# Substitutions in a nanobody against a Vibrio phosphatase-like domain

The target was a Vibrio protein annotated as containing a beta-lactamase hydrolase-like, phosphatase-like domain, and the sequence here may cover that domain alone. The modelled site ran along a helix bearing both acidic and hydrophobic side chains, across a neighbouring strand and onto a second helix.

Target sequence: MNITKIAENYSVSPQIAVQDIATIKEMGFDGIVCNRPNGEEQGQPLFDELMLEAANQGIDIVAIPMNGPEVTMPMVEQFNQFMQQHQRVLAFCRTGNRSSIIWKAALAVN

Starting nanobody: QVQLQESGGGLVQAGGSLRLSCTYSGQTSSIRAMGWFRQAPGKERETVATIIFSLDKTQYADAVKGRFTISRDNAKDTVYLEMNSLKPEDTAVYYCASVTTSTIGLRWANWGQGTQVTVSS

Co-folded model of the target and the binder:
Amino acid sequence: MNITKIAENYSVSPQIAVQDIATIKEMGFDGIVCNRPNGEEQGQPLFDELMLEAANQGIDIVAIPMNGPEVTMPMVEQFNQFMQQHQRVLAFCRTGNRSSIIWKAALAVN
Amino acid sequence: QVQLQESGGGLVQAGGSLRLSCTYSGQTSSIRAMGWFRQAPGKERETVATIIFSLDKTQYADAVKGRFTISRDNAKDTVYLEMNSLKPEDTAVYYCASVTTSTIGLRWANWGQGTQVTVSS
């Protein structure tokens, strides 16, 4: 797993696999944000598959899908609500770039 | 809120069958997944079988594969666990639980009170 730390409470990564969720929990993350819509790539894990494993591991996960770099106010509101409820969050999309963009957008609004 | 109620447990001889029911009520449109779990005396609660509602995708613990089947009936707001070829080691209290939409977390919750399954040798 290639994790990039953005801030003390926020890191980003490329696409994660279902089996990565146990490791993410062990690393001390207590929340996951999925910024990747289902169906971008053949073989991509579905969000509900990741959701089930997160529930099994006791780690929280939310979908805030982004089709590109554009960030809307509803996305920011949902993102900030999730960030307020967690201490160390890992967000992902295909490369991590969209997950970095939404964090910067949310920071600018506050 | 989602409320869950288990039923269908009892005493059965080894090799026998039982069907457990888990009836769900309340804000049932929020349910993403349901599962059956079991806890034998002195042991940790363990996952038996799960079903993801949007995909109708099932998963089973290795110990029960080929013997147990999880299914759901949306018309009756019920998830079933059909248990065949029961063994004494299947003796436990069986619980159902759900994963619902939440801004706090997607975790197993809304646990029922449990139903006892006892398999005699």

Every structure and binding outcome here is a prediction, with no affinity measurement behind it. Numbering is sequential along each chain and follows no antibody scheme.

At the start, the nanobody's CDR2 faced target L46, D48, E49 and L52, while CDR1 met target M51. CDR3 covered more of that helix and reached target I61 and Q85. Each round was built on the baseline, meaning the best design so far.

## 1. K57->N

K57->N in CDR2 ranked worse than the starting design. Lysine had formed a salt bridge with target E49, whereas the variant could not be placed reliably on the target. Asparagine is considerably shorter, so it may have been unable to reach the glutamate.

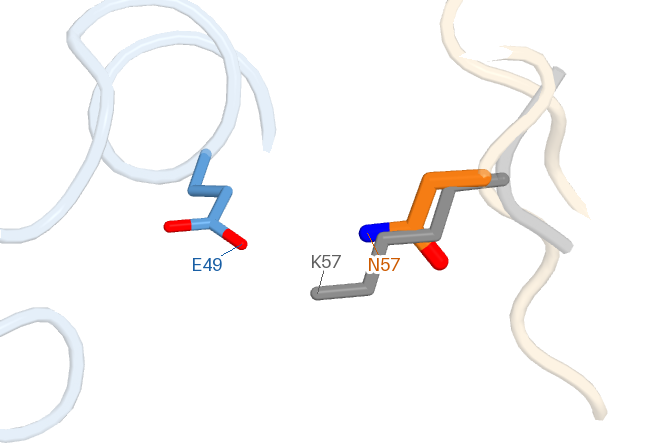
K57->N beside target E49, with the old side chain in gray, the new one in orange and the target residue in blue. Here and below, any dashes link polar atoms that lie close in one sampled model; only those that persist from model to model count as bonds in the text.

## 2. S54->Y/T103->Y

S54->Y/T103->Y was predicted to impair binding. S54 in CDR2 had hydrogen-bonded to target D48, and T103 in CDR3 had grazed target Q81 and F82. With two bulky rings in place of small hydroxyl side chains, no dependable complex emerged. Crowding is plausible, though either tyrosine could have been responsible.

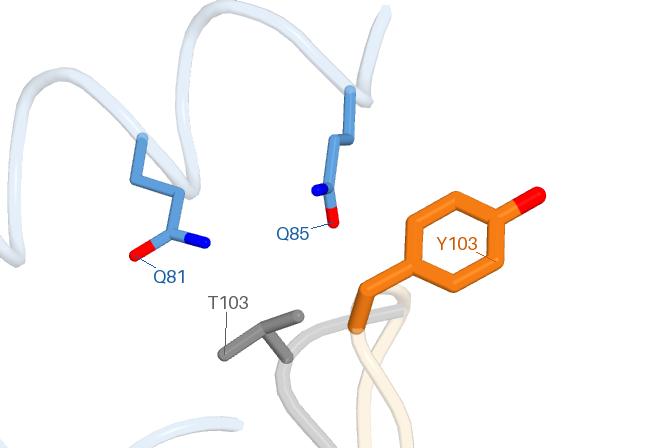
T103->Y near target Q81 and Q85, with the variant laid onto the earlier design's pose.

## 3. I52->L/R107->W

Computed binding went down with I52->L/R107->W. The nanobody's I52 had rested against target D48 and L52, while R107 in CDR3 had only brushed target A55. The variant's position was uncertain. Leucine branches differently from isoleucine, and tryptophan replaces a flexible cation with a rigid ring, but their effects could not be separated.

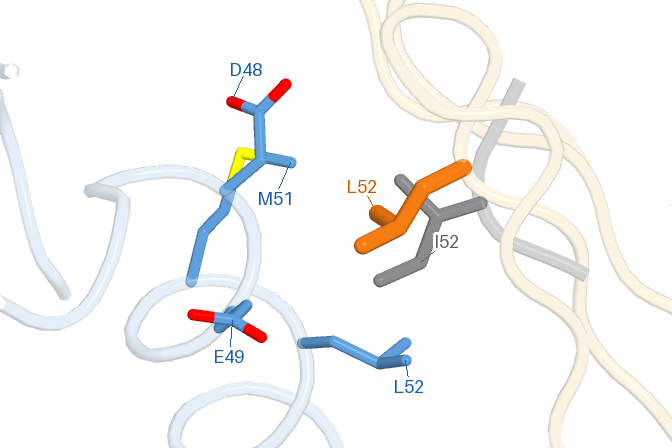
I52->L among target D48, E49, M51 and L52.

## 4. I52->A/G105->S

The pair I52->A/G105->S ranked worse and gave no trustworthy binding geometry. Alanine removed most of the side chain that had met target D48 and L52. Serine added a polar group where CDR3 passed close to target D60. Lost packing, a disturbed loop or both could account for the result.

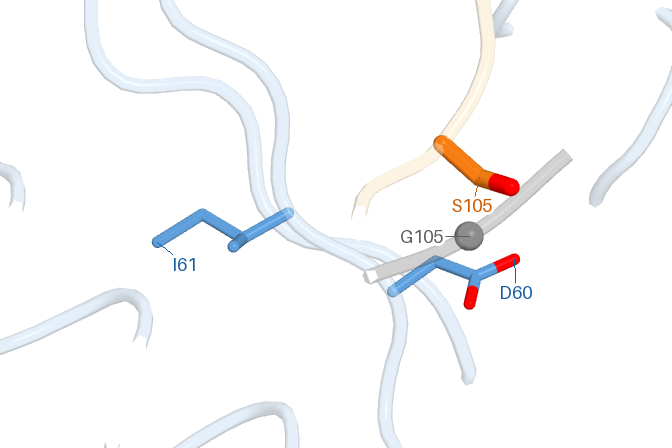
G105->S next to target D60 and I61.

## 5. K57->R

K57->R left computed binding about the same, so lysine stayed. Arginine reproduced the salt bridge with target E49. Both side chains are long and end in hydrogen-bond donors, which fits the idea that this position needed to reach across to the carboxylate.

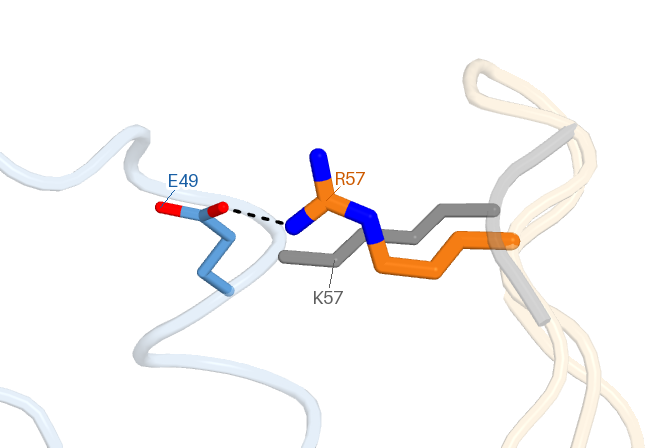
K57->R opposite target E49.

## 6. T103->N

T103->N ranked level with the baseline and was not kept. Threonine's contact with target Q81 and F82 had been marginal, and asparagine made no consistent contact at all. There was apparently little to lose by exchanging small polar residues at this edge of the interface.

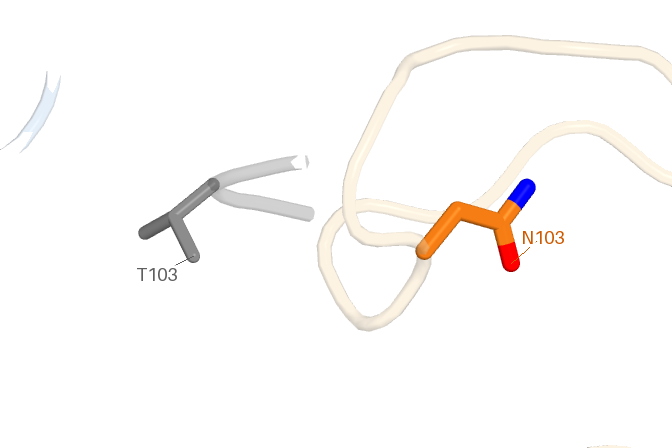
T103->N with the old binder laid onto the new pose and no target residue close enough to draw.

## 7. S54->P

S54->P was predicted to impair binding, and the nanobody no longer settled into a convincing position. Proline lacks the hydroxyl that serine could offer target D48. It also removes a backbone NH and restricts the loop, so the cost may have come from the lost hydrogen bond or from a reshaped CDR2.

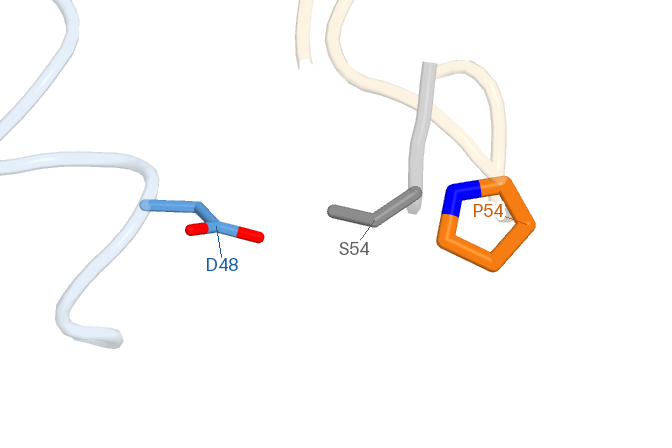
S54->P beside target D48.

## 8. L55->I/R107->Q

With L55->I/R107->Q, computed binding held steady and the baseline was unchanged. Isoleucine in CDR2 lay against target L46 as leucine had. Glutamine retained arginine's faint contact with target A55 and also skimmed D60. One hydrophobic residue seemed to stand in for the other, while the charge at 107 appeared dispensable in this background.

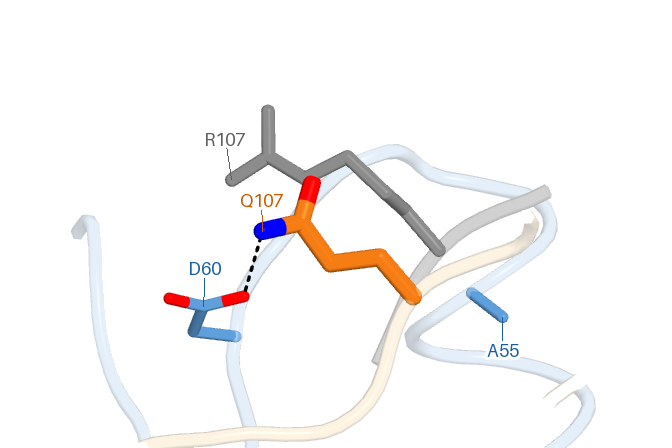
R107->Q near target A55 and D60.

## 9. I52->T/L106->S

I52->T/L106->S ranked about the same, and neither substitution was carried forward. Threonine still met target L52 but lost D48. In CDR3, leucine had nestled against target F47, M51 and I61. Serine retained the M51 contact and formed a hydrogen bond between its own backbone and that of I61.

Elsewhere, the nanobody's T103 gained a hydrogen bond to target Q81. The new polar interactions may have offset the lost packing.

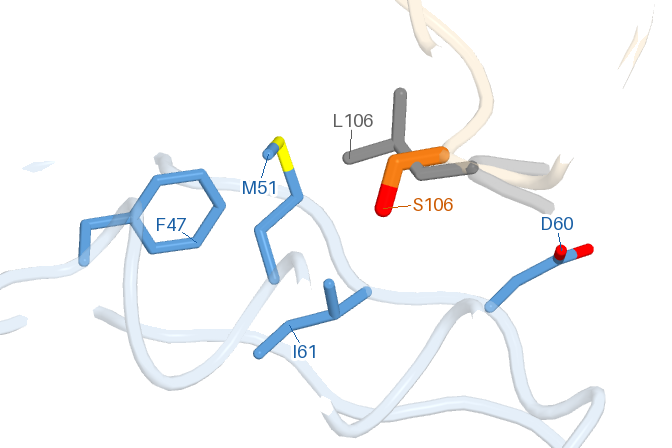
L106->S with target F47, M51, D60 and I61.

## 10. L106->F

L106->F was predicted to improve binding greatly and became the baseline. Phenylalanine touched the same target residues as leucine, namely F47, M51 and I61, so a change of partners does not explain the gain. A likely reading is that the larger, flat ring filled this hydrophobic patch between helix and strand more completely.

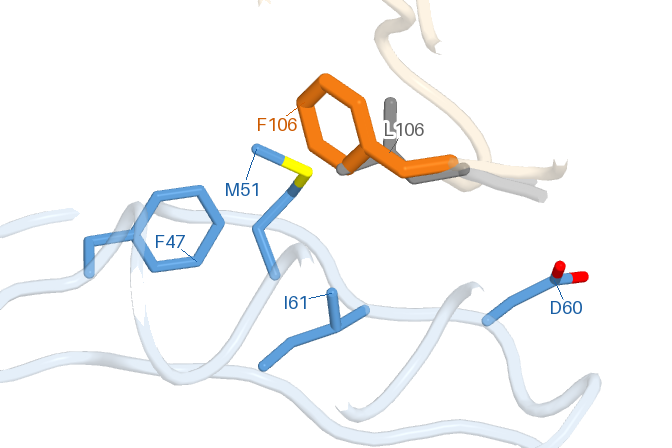
L106->F with target F47, M51, D60 and I61.

## 11. R32->F

Computed binding went down sharply with R32->F in CDR1. In the new baseline, arginine had formed a salt bridge with target D48 and leaned on M51. Phenylalanine lay against target D48, M51 and L52, and the nanobody's V99 lost its contact with M51.

The ring probably shielded the aspartate from water without supplying a polar partner, a cost that extra hydrophobic contact did not seem to repay.

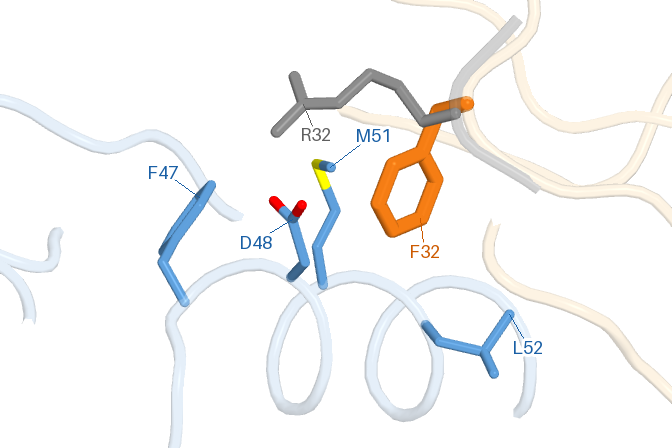
R32->F among target F47, D48, M51 and L52.

## 12. I104->F

I104->F in CDR3 ranked far better and joined F106 in the baseline. Isoleucine had rested only on target Q85. Phenylalanine reached target D60, F82, Q85 and H86, and its backbone hydrogen-bonded to the backbone of I61.

The nanobody's K57 also gained packing against target E49, although V99 lost target M51 and F106 lost target F47. The ring appeared to bridge the strand and second helix, perhaps seating the loop well enough to outweigh those losses.

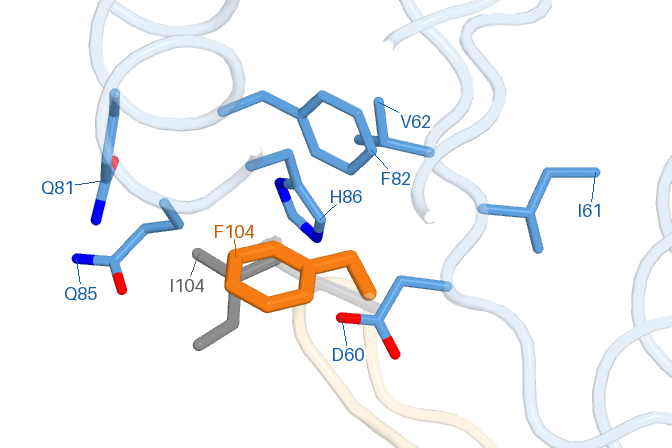
I104->F amid target D60, I61, V62, Q81, F82, Q85 and H86.

## 13. W108->D

W108->D in CDR3 was predicted to impair binding severely. Tryptophan had covered target L52 and A55 while hydrogen-bonding to N56, and without it no reliable complex was found. An indole offers both a broad nonpolar face and an NH donor. The aspartate side chain offers neither, and its charge was probably unwelcome near an already acidic site.

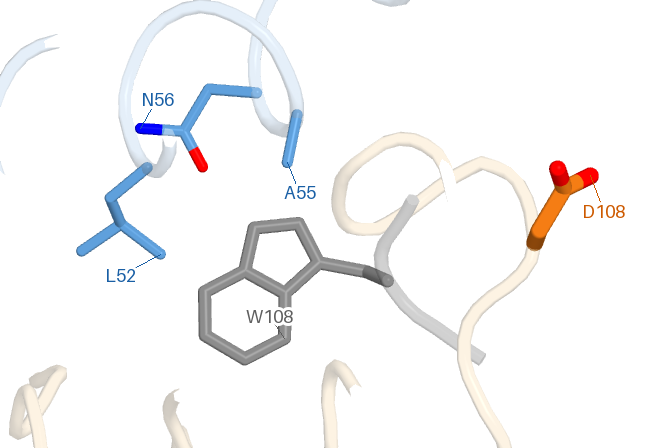
W108->D near target L52, A55 and N56, with the variant laid onto the earlier design's pose.

## 14. M34->I

M34->I made no appreciable difference to computed binding and was not adopted. Neither residue at this CDR1 position held a steady contact with the target. This side chain usually points into the nanobody core, where a conservative hydrophobic exchange might leave the binding surface undisturbed.

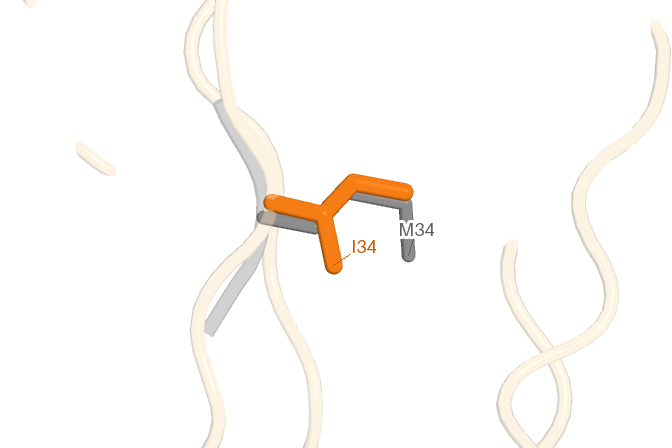
M34->I, with no target residue near enough to be shown.

## 15. M34->I/L55->I

Combining M34->I/L55->I gave much the same ranking, leaving the baseline in place. Position 34 again stayed clear of the target. The nanobody's L55 had been touching target L46 and E49, and isoleucine kept only L46, while V99 regained target M51. These small shifts either balanced out or mattered little.

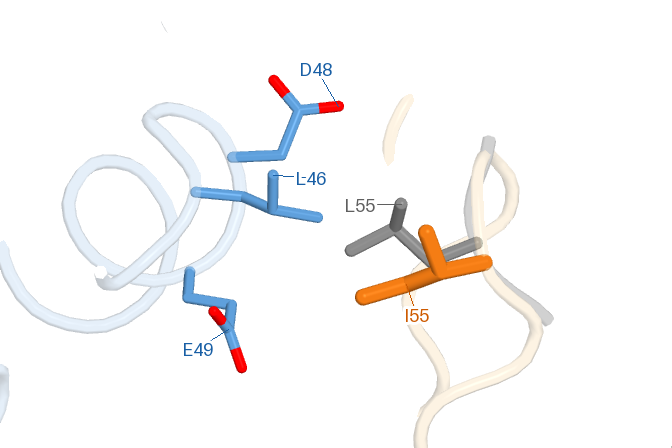
L55->I near target L46, D48 and E49.

## 16. K57->Q/G105->A

Computed binding went up with K57->Q/G105->A, and both substitutions entered the baseline. Glutamine still lay along target E49, replacing the salt bridge with a hydrogen bond. Longer than asparagine, it suggested that a neutral donor could serve if it reached far enough.

Alanine only grazed target D60, as glycine had, and the nanobody's V99 picked up target A55. This round alone could not divide the credit between the two substitutions.

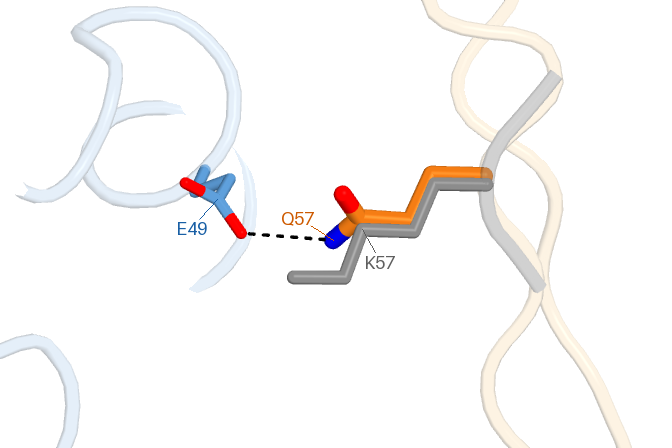
K57->Q beside target E49.

## 17. A105->G

The reversion A105->G ranked worse, so alanine stayed. Because Q57 was retained, this comparison isolated a benefit from alanine in that background. The contacts did not explain it, since both residues merely skimmed target D60. Alanine restricts the backbone more than glycine and may have steadied the loop between the nanobody's F104 and F106.

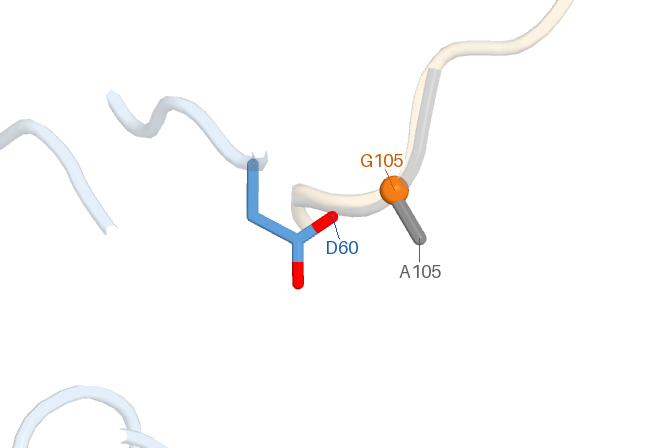
A105->G next to target D60.

## 18. R32->K/L55->Y

R32->K/L55->Y left computed binding essentially unchanged and was not kept. Lysine preserved the salt bridge with target D48 and added contact with M51. Tyrosine kept target L46 and extended to D48, while the nanobody's V99 lost target A55. The result was consistent with either cation serving at position 32, and the added contacts brought no net gain.

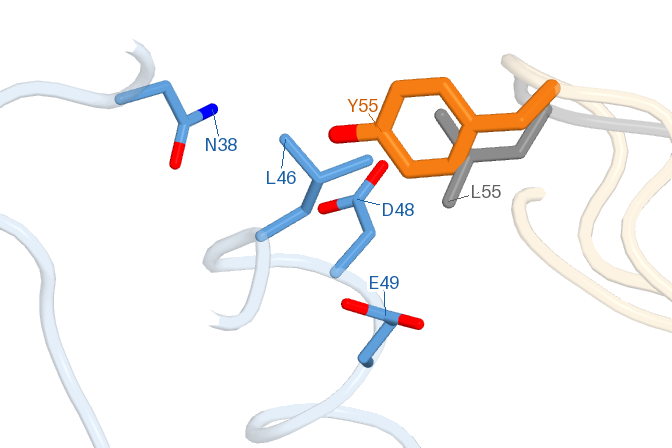
L55->Y among target N38, L46, D48 and E49.

## The best design and what the predictions favor

The best design came from round 16 and ranked far better than the start. It carried K57->Q/I104->F/G105->A/L106->F, and its interface was predicted with confidence.

Final sequence: QVQLQESGGGLVQAGGSLRLSCTYSGQTSSIRAMGWFRQAPGKERETVATIIFSLDQTQYADAVKGRFTISRDNAKDTVYLEMNSLKPEDTAVYYCASVTTSTFAFRWANWGQGTQVTVSS

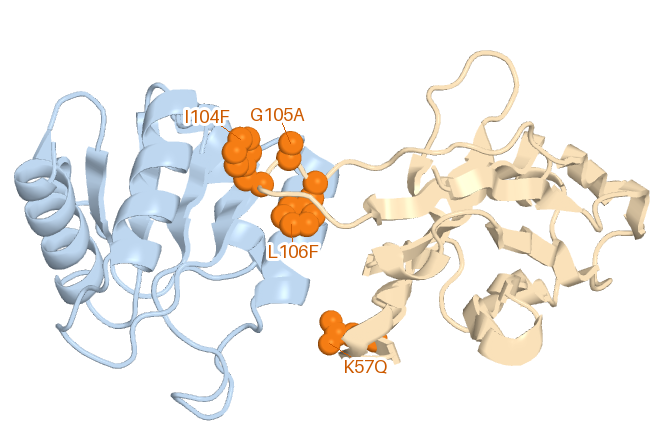
The whole final complex, with the target in pale blue, the nanobody in pale orange and the side chains that differ from the start as orange spheres.

The predictions favor three aromatic anchors in the nanobody's CDR3: F104 between the target's strand and second helix, F106 on target M51 and I61, and W108 over target L52 and A55 with a hydrogen bond to N56. Between the phenylalanines, alanine is preferred to glycine. R107 ended up salt-bridged to target D60 and hydrogen-bonded to the G58 backbone, though it was not retested in that setting.

The target's acidic residues call for polar partners. For target D48, the models favor a cation at binder position 32 and serine at 54. For target E49, they favor a long donor at 57, such as glutamine, lysine or arginine. Binder positions 34 and 55 tolerated the exchanges tried, and isoleucine remains the default at 52, which was never varied alone.

The predictions argue against phenylalanine at binder position 32, proline at 54, short asparagine at 57 and aspartate at 108. Overall, they favor aromatic bulk where CDR3 meets hydrophobic surface, with charged or hydrogen-bonding partners kept opposite the target's carboxylates.